Mutating a minibinder against archaeal ribosomal protein eL33

The target was the large ribosomal subunit protein eL33 from Archaea.

Target sequence: MKAVILNYRQGKRTQSTNQLIVKPEGSSSKEDASKLLGKSVEWTTPSGKKIVGKVTRVHGRNGTVIAKFNKGLPGQALSTKAEII

Starting binder sequence: SREERIREIVEAIVNLPDSDEIIERMKNLLRQYGEEGRREIIRLILEKAYKKDPNKLEYRIALLDDALDKLGVPDREFYAYMRFMKRVKRELQ

The two are predicted to dock like this:
């Protein structure tokens, strides 16, 4: 399942670069998003390396989730797609 | 002029990666315009985003949805905007 990387999770003055808001394709509700909790997420760097994470939270009312990755993602990940497995 | 102001709002939002700035711009849009004006502006944002990069249309829709959600738009309006943007996407593609 593809997902669009929207932005870093915003909390305070500092951003965590390893937690990102993502929009899974076909997910349009909290119910759709809740079914994705615990699934693995992969983002492939331009060099071909994979950064792995998990879906950890439902985000808002529009089917988005928070994914927590093992490493911070670079800014160029924004607007690109990740794979939810 | 109204058209010039609308063009400025559309340009600002289409080019922003910053979610805080997008939220503030959407807040001002909700405050300054009625329902028809808001939909007109949202449509123009999506049309321009599509022309700029068709592959980024979903990304731009999702950013606007997230901003409306964070602004606390009531459920009825929120889901109506989601349906409206989905309709605009279908029309563009």
């Amino acid at each position: 399942m593809k997902a669009v990387i929207l932005n870093y999770r915003q909390g305070k003055r500092t951003q965590s670069t390893n937690q990102l808001i993502v929009k899974p394709e076909g997910s349009s509700s909290k119910e759709d998003a809740s079914k994705l909790l615990g699934k693995s997420v992969e983002w492939t760097t331009p060099s071909g390396k994979k950064i792995v994470g998990k879906v950890t939270r439902v985000h808002g009312r529009n089917g988005t989730v928070i994914a927590k990755f093992n490493k911070g993602l670079p800014g160029q990940a924004l607007s690109t797609k990740a794979e939810i497995i | 002029s109204r058209e010039e102001r609308i063009r400025e709002i559309v340009e600002a939002i289409v080019n922003l990666p910053d979610s805080d700035e997008i939220i503030e711009r959407m807040k001002n849009l909700l405050r300054q315009y009625g329902e028809e004006g808001r939909r007109e502006i949202i449509r123009l944002i999506l049309e321009k985003a599509y022309k700029k990069d068709p592959n980024k249309l979903e990304y731009r829709i999702a950013l606007l949805d997230d901003a409306l959600d964070k602004l606390g738009v009531p459920d009825r309006e929120f889901y109506a905007y989601m349906r409206f943007m989905k309709r605009v996407k279908r029309e563009l593609q």

All structures and binding outcomes described here were computed, and none was measured.

1. The first mutant combined Asp65Tyr and Asp69Glu, and it was predicted to impair binding severely. Both positions lay on the binder's fourth helix. Asp65 had rested against the target's Asn62, while Asp69 had touched the target's Gly60 and held Arg61 through a salt bridge and a hydrogen bond to its backbone. The mutant could not be placed reliably on the target. Glutamate preserves the negative charge, so the bulky tyrosine was the likelier culprit, although the pair did not separate them. The starting design remained the running best.

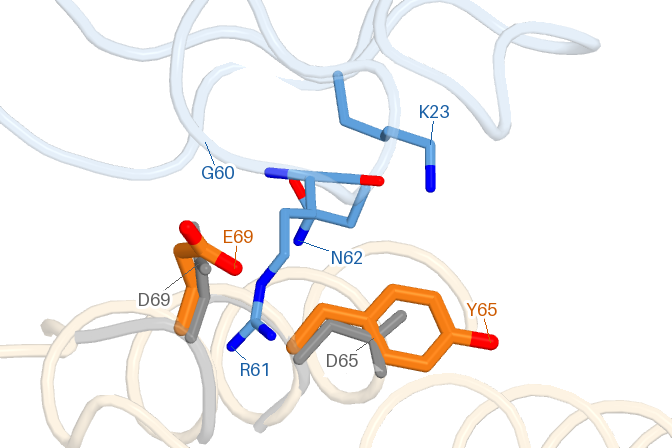
Asp65Tyr and Asp69Glu laid onto the earlier pose near the target's Lys23, Gly60, Arg61 and Asn62, with old side chains gray, new ones orange and target residues blue. These views use one predicted model apiece and draw its polar contacts as dashes; the text follows the consensus of the predictions, so the two can differ.

2. Asp75Asn with Phe78Leu pointed to a loss of predicted affinity. On the binder's fifth helix, Asp75 had formed a salt bridge with the target's Arg61, and Phe78 had lain against Arg61 and Asn62. No trustworthy pose emerged. Removing a charge and a broad ring together probably loosened the hold on this target loop, and neither mutation was kept.

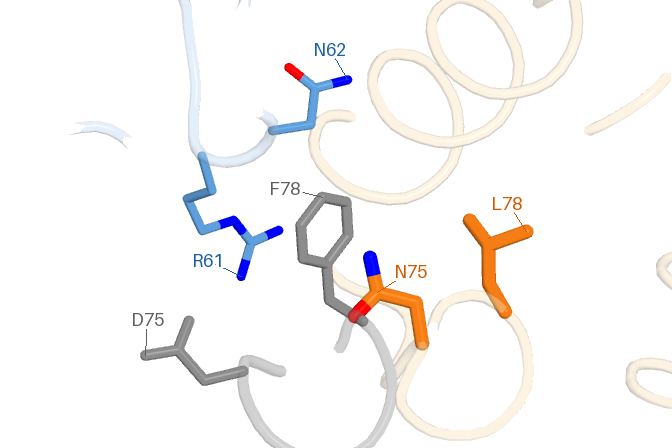
Asp75Asn and Phe78Leu laid onto the earlier pose beside the target's Arg61 and Asn62.

3. Once Lys56Arg, Pro74Val and Asp75Phe were introduced, the binder was expected to bind more loosely. Its loop residues Lys56 and Pro74 had, respectively, contacted the target's Ser79 and grazed Arg61. The new binding arrangement was uncertain. As in mutant 2, position 75 could no longer form a salt bridge with Arg61, a plausible shared cause. All three mutations were dropped.

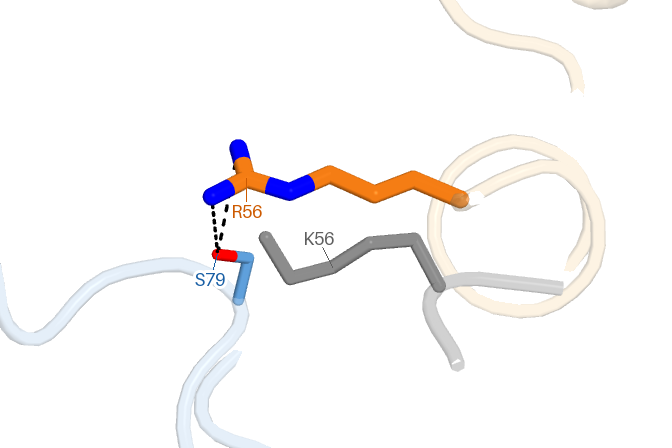
Lys56Arg with the target's Ser79.

4. With Ser19Tyr and Asp69Glu in place, predicted binding was about the same as for the running best. Ser19, on the binder's second helix, had hydrogen-bonded to the target's Asn7. In a shifted pose, Tyr19 lay against the target's Arg9 and Ile21 and hydrogen-bonded to His59 and, backbone to backbone, Gln10. Glu69 formed salt bridges with the target's Lys30 and Arg61 but lacked the bond to Arg61's backbone. The binder's Asp20 gained a salt bridge to the target's Arg9, while its Tyr59 left the target's Val4 and Ser79 for Asn7 and Ile21. Gains and losses seemed to cancel, and the running best stood.

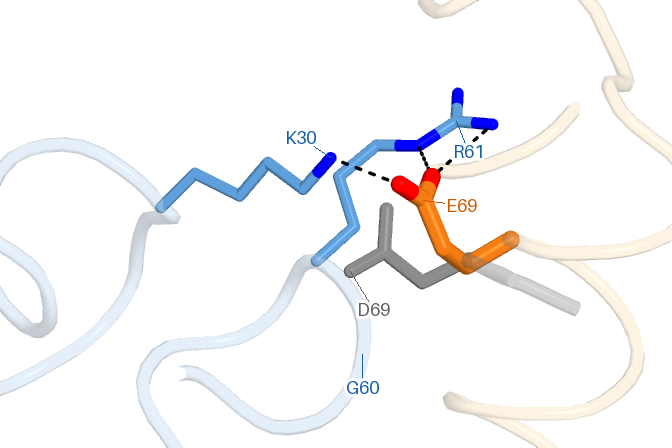
Asp69Glu near the target's Lys30, Gly60 and Arg61, with the old binder laid onto the new pose.

5. The next model carried Asp18Arg, Tyr81His and Arg87Glu, and it appeared to enhance binding. Position 18 sat in a binder loop and the others on the fifth helix. None had a stable contact with the target before or after, and the only change elsewhere was that the binder's Asp69 lost touch with the target's Gly60. The contacts did not explain the gain. This mutant became the running best.

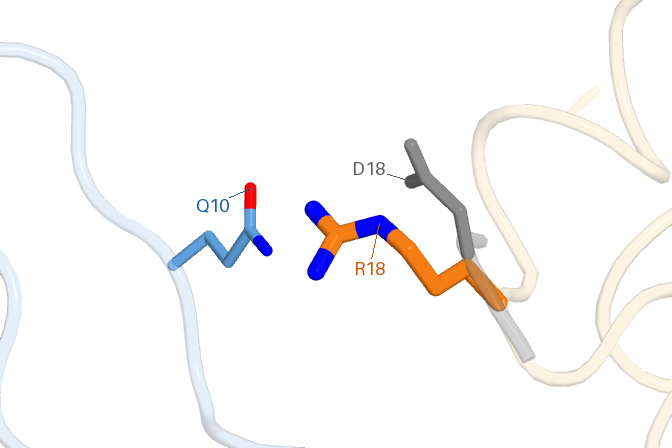
Asp18Arg with the target's Gln10.

6. Asp65Glu with Lys70Glu, both on the fourth helix, signaled a gain in predicted affinity. Asp65 had hydrogen-bonded to the target's Asn62. Glu65, one carbon longer, kept that bond and also reached the target's Lys23 to form a salt bridge. Position 70 only brushed the target's Ile21 and His59, whichever charge it carried. Elsewhere, the binder's Ser19 traded its bond to the target's Asn7 for hydrogen bonds with Leu6 and Ser79, while the binder's Lys56 lost the target's Ser79 and its Tyr59 lost Leu6. The new salt bridge was an attractive explanation, though not one tested alone. Both mutations were carried forward.

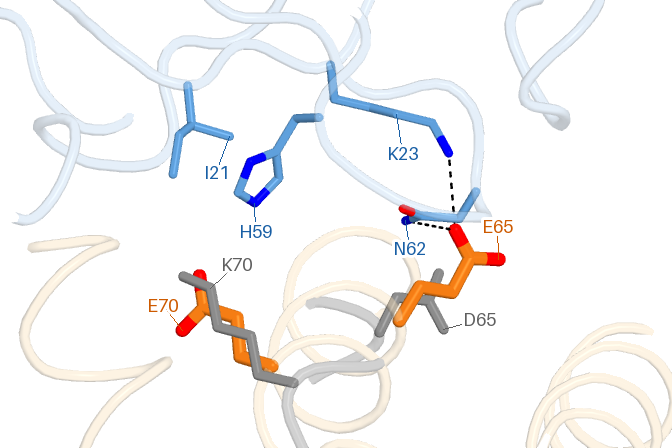
Asp65Glu and Lys70Glu among the target's Ile21, Lys23, His59 and Asn62.

7. After Pro17Met and Tyr79Glu were made, the binder was predicted to hold the target less tightly. The backbone of its loop residue Pro17 had hydrogen-bonded to the target's Ser79, whereas Met17 merely skimmed Leu78. On the fifth helix, Glu79 lost the tyrosine's light contact with the target's Arg61, despite its complementary charge. The binder's Ser19 also let go of the target's Leu6 and Ser79, and new contacts from the binder's Asp20, Ile23 and Lys56 evidently did not compensate. Proline's rigidity may have helped position Ser19. The pair was discarded.

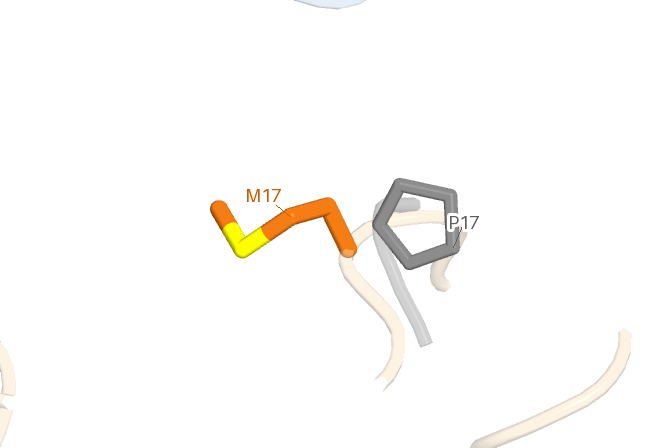
Pro17Met, with the old binder laid onto the new pose and no target residue close enough to be drawn.

8. With Asp69Glu and Glu70Ser in place, modeled binding was stronger than for the running best. Glu69 did what the aspartate had done, touching the target's Gly60 and holding Arg61 by both charge and backbone. Ser70 gave up faint contacts with the target's Ile21 and His59. The longer acid may have reached Arg61 more comfortably, or removing the neighboring charge may have helped, but the contacts did not settle it. Both mutations joined the running best.

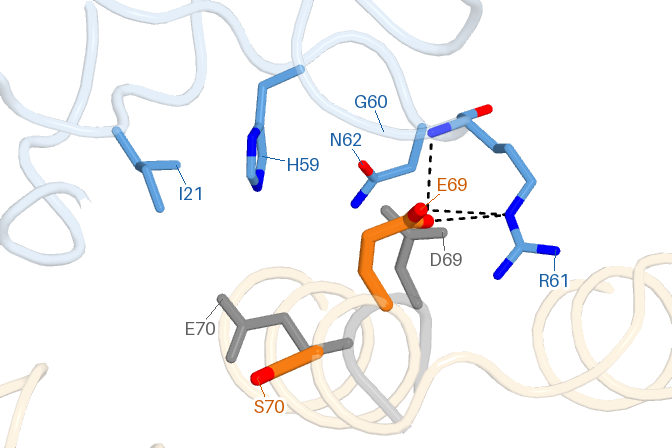
Asp69Glu and Glu70Ser near the target's Ile21, His59, Gly60, Arg61 and Asn62.

9. Arg18Asp and Glu69Asn were modeled together and appeared to impair binding greatly. By now the binder's Arg18 lay against the target's Gly75, and Glu69 still held Arg61. The prediction gave no dependable pose. Asparagine can hydrogen-bond but cannot form a salt bridge, which may have been costly, although undoing the earlier Asp18Arg could also have contributed. The running best was unchanged.

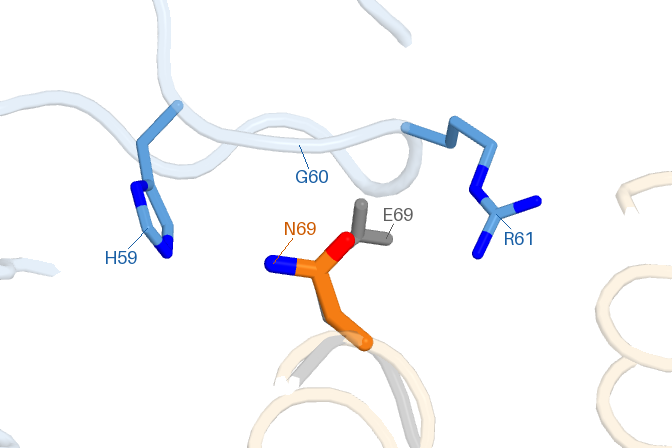
Glu69Asn laid onto the earlier pose beside the target's His59, Gly60 and Arg61.

10. Ser19Asp with Glu69Asp indicated a drop in predicted affinity. Ser19 had nestled against the target's strand residues Leu6 and Ser79, hydrogen-bonding to both backbones and to the Ser79 side chain. Asp19 made only glancing contact with the target's Leu78 and Ser79, whereas Asp69 preserved the bonds to Arg61. The binder's Tyr59 and Leu63 picked up the target's Leu6 as its Ile23 lost it. A carboxylate cannot donate a hydrogen bond as a hydroxyl can, so position 19 seemed the likelier problem. Neither mutation was retained.

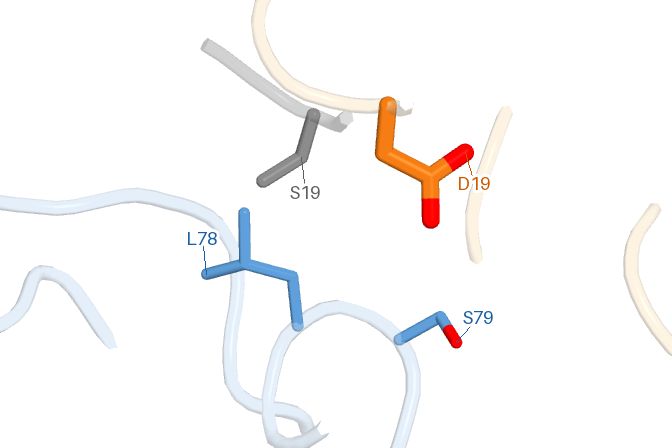
Ser19Asp near the target's Leu78 and Ser79, with the old binder laid onto the new pose.

11. Once Tyr59Phe and Met82Leu were introduced, the binder was predicted to bind more tightly. On the fourth helix, Phe59 kept the ring's contacts with the target's Val4 and Ser79 but lost the hydrogen bond to Ser79. On the fifth, Leu82 met the target's Asn62 just as methionine had. No new contact explained the gain. A purely nonpolar ring might have suited Val4, and leucine has less flexibility to lose on binding than methionine. This mutant became the running best.

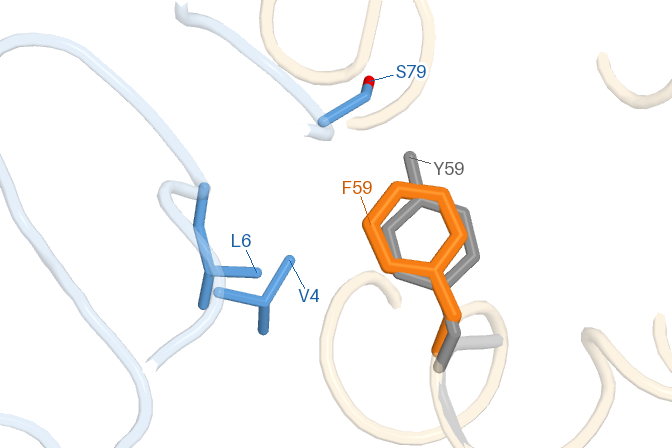
Tyr59Phe beside the target's Val4, Leu6 and Ser79.

12. With Arg18Glu, Ile23Thr and Glu69Asp in place, predicted binding was far weaker than for the running best. The binder's Glu18 settled against the target's Leu78 and Ser79, which arginine had only brushed, and Asp69 kept its hold on Arg61. On the second helix, however, Ile23 had covered the target's Leu6 and Asn7, and the smaller, more polar Thr23 scarcely reached Asn7. The binder's Ser19 lost its bond to the Leu6 backbone, and its Phe59 left the target's Val4. A poorer fit along this target strand probably contributed, and the mutant was set aside.

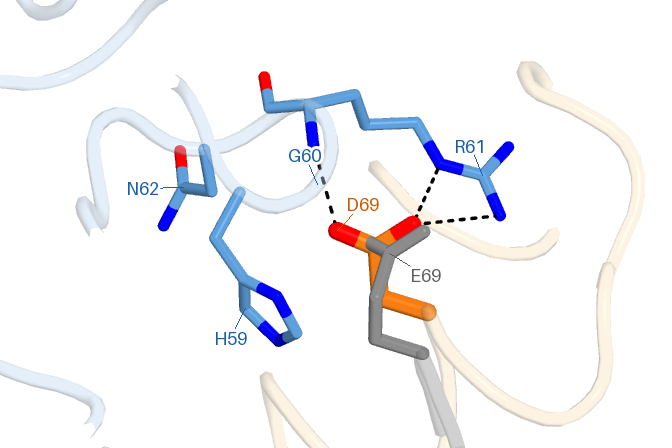
Glu69Asp with the target's His59, Gly60, Arg61 and Asn62.

13. The model of Glu69Tyr, Val73Ala and Phe78Tyr suggested heavily impaired binding. The binder's Tyr69 lay against the target's His59 and Gly60 but made no bonds to Arg61. In the binder loop, Ala73 lacked the backbone hydrogen bond that Val73 had made to Arg61. Tyr78 stayed against Arg61 but lost the target's Asn62. Much of the hold on that arginine had gone at once, which plausibly explained the size of the loss. None of the three was kept.

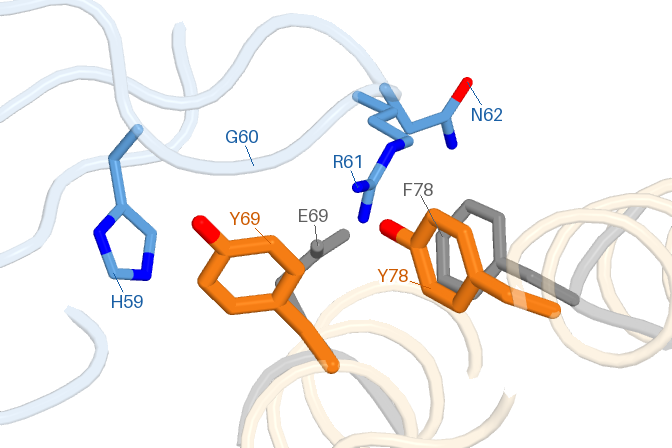
Glu69Tyr and Phe78Tyr near the target's His59, Gly60, Arg61 and Asn62.

14. Pro17Asp, Pro74Val and Tyr79Phe together pointed to a large loss of predicted affinity. The binder's Pro17 and Pro74 had only grazed the target's Ser79 and Arg61, respectively, while its Tyr79 had leaned on Arg61. The mutant's position on the target was unresolved. Such modest contacts hardly explained the result, but prolines restrict the backbone, and replacing two may have loosened the binder's loops. The running best stood.

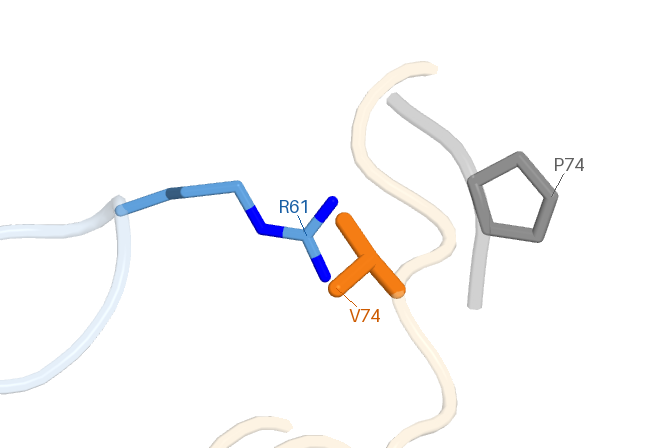
Pro74Val laid onto the earlier pose beside the target's Arg61.

15. After Asp20Pro and Glu65Trp were made, the binder was expected to bind much more loosely. Its Asp20 had touched the target's Leu78, and Glu65 had linked the target's Lys23 and Asn62. No credible pose was found. Proline might have distorted the second helix, while tryptophan, like the tyrosine in mutant 1, put an uncharged ring at a polar site. Both mutations were dropped.

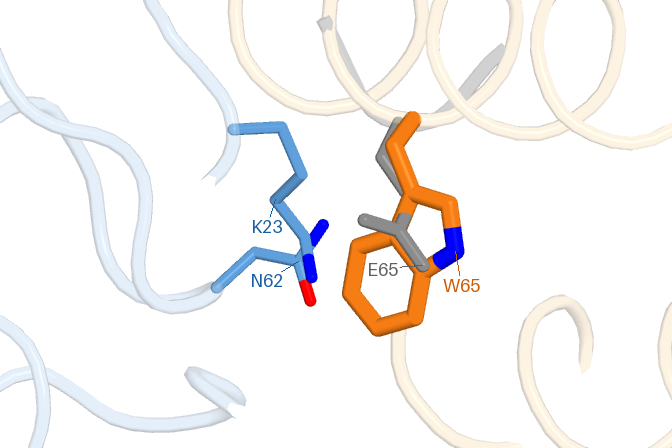
Glu65Trp with the target's Lys23 and Asn62.

16. With Glu69Asp and Leu82Met in place, modeled binding was weaker than for the running best. Both mutations restored starting residues. The binder's Asp69 made the same contacts as glutamate, but Met82 no longer held steadily against the target's Asn62, and the binder's Tyr79 slipped off Arg61. The shorter acid or the more flexible methionine may have subtly altered how the fifth helix met the target. The reversions were not kept.

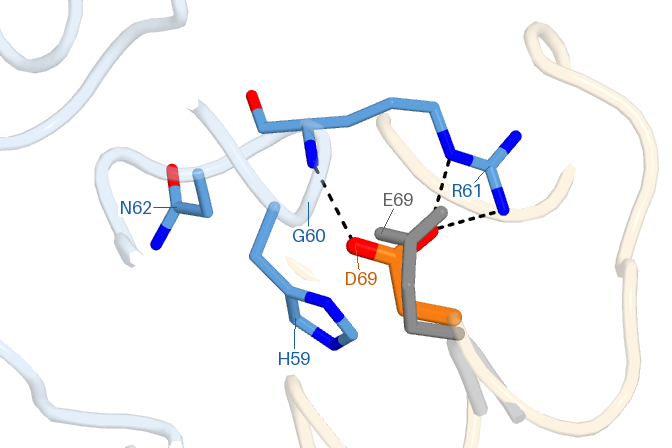
Glu69Asp beside the target's His59, Gly60, Arg61 and Asn62.

17. Glu65Lys and Asp75Asn, modeled together, appeared to weaken binding sharply. The binder's Lys65 still touched the target's Asn62 but lost both the hydrogen bond to it and the salt bridge to Lys23, whose charge it now shared. Asn75 made a hydrogen bond to the target's Arg61 in place of a salt bridge, and the binder's Leu82 left Asn62. The result suggested that this basic patch needed opposite charges, with polarity alone not enough. The running best was retained.

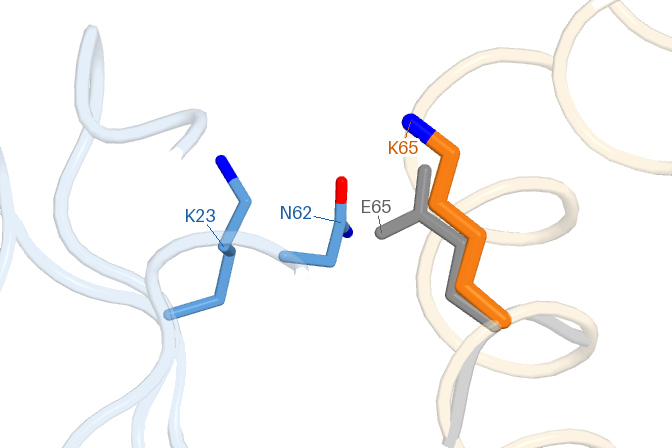
Glu65Lys with the target's Lys23 and Asn62.

18. Ser19Ile with Phe78Tyr signaled a fall in predicted affinity. Lacking a hydroxyl, the binder's Ile19 lost serine's hydrogen bonds to the target's Leu6 and Ser79 and rested against Leu78 instead. The binder's Asp20 and Ile23 also lost contacts, though its Leu63 and Asp66 gained some. Tyr78 touched the target's Arg61 but not Asn62, as in mutant 13. Either mutation could have been responsible, and both were discarded.

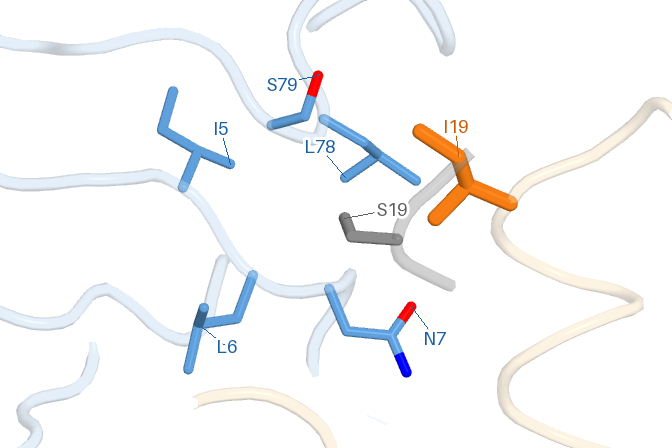
Ser19Ile among the target's Ile5, Leu6, Asn7, Leu78 and Ser79.

19. Once Asp66Leu and Phe78Gln were introduced, the binder was predicted to bind far less tightly. On the fourth helix, Asp66 had sat loosely among the target's Leu6, Asn7, Ile21 and His59, while Phe78 had supported Arg61 and Asn62. The complex could not be modeled with confidence. Glutamine offered no flat ring for the arginine to lie against, and leucine may have fitted poorly in partly polar surroundings. Neither was carried forward.

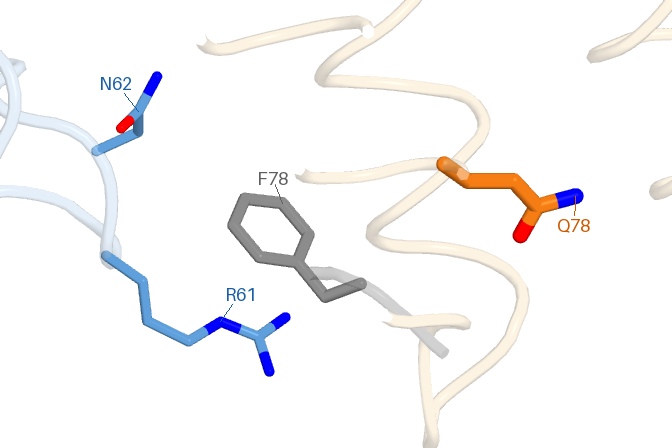
Phe78Gln laid onto the earlier pose near the target's Arg61 and Asn62.

The best design overall was mutant 11, which had a confidently modeled interface and was predicted to bind far better than the start. It carried Asp18Arg, Tyr59Phe, Asp65Glu, Asp69Glu, Lys70Ser, Tyr81His, Met82Leu and Arg87Glu.

Final binder sequence: SREERIREIVEAIVNLPRSDEIIERMKNLLRQYGEEGRREIIRLILEKAYKKDPNKLEFRIALLEDALESLGVPDREFYAHLRFMKEVKRELQ

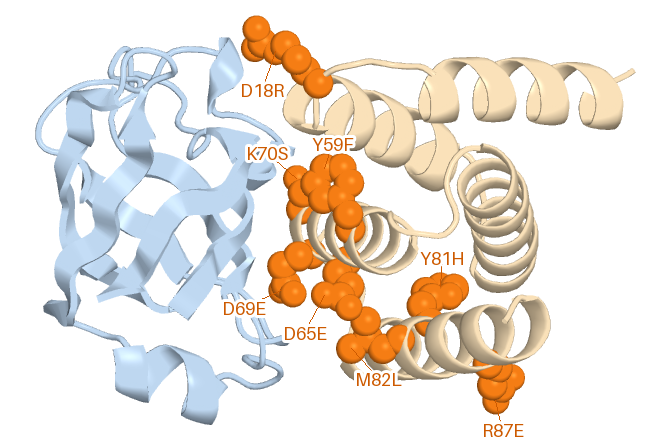
The whole final complex, with the target pale blue, the binder pale orange and side chains that differ from the start shown as orange spheres.

Every mutant changed several residues, so the preferences at single positions remained inferences. Around the target's Arg61, Asn62 and Lys23, the predictions favored acids backed by nonpolar support. The binder's Glu69 and Asp75 paired with Arg61, and its Glu65 paired with Lys23 while bonding to Asn62. The backbone of the binder's Val73 also bonded to Arg61, while its Phe78, Tyr79 and Leu82 lay against the same target loop.

Along the target's strands, the predictions favored a small hydroxyl at binder position 19, bonding to Leu6 and Ser79, with tyrosine tolerated in a shifted pose. They also favored nonpolar side chains nearby, with the binder's Ile23 against the target's Leu6 and Asn7 and its Phe59 against Val4 and Ser79. The binder's Asp20 added a contact with the target's Leu78.

The predictions disfavored designs that removed the negative charge at binder position 65, 69 or 75, replaced Phe78, put aspartate or isoleucine at 19, put threonine at 23, returned an acid to 18, or gave up the loop prolines at 17 and 74.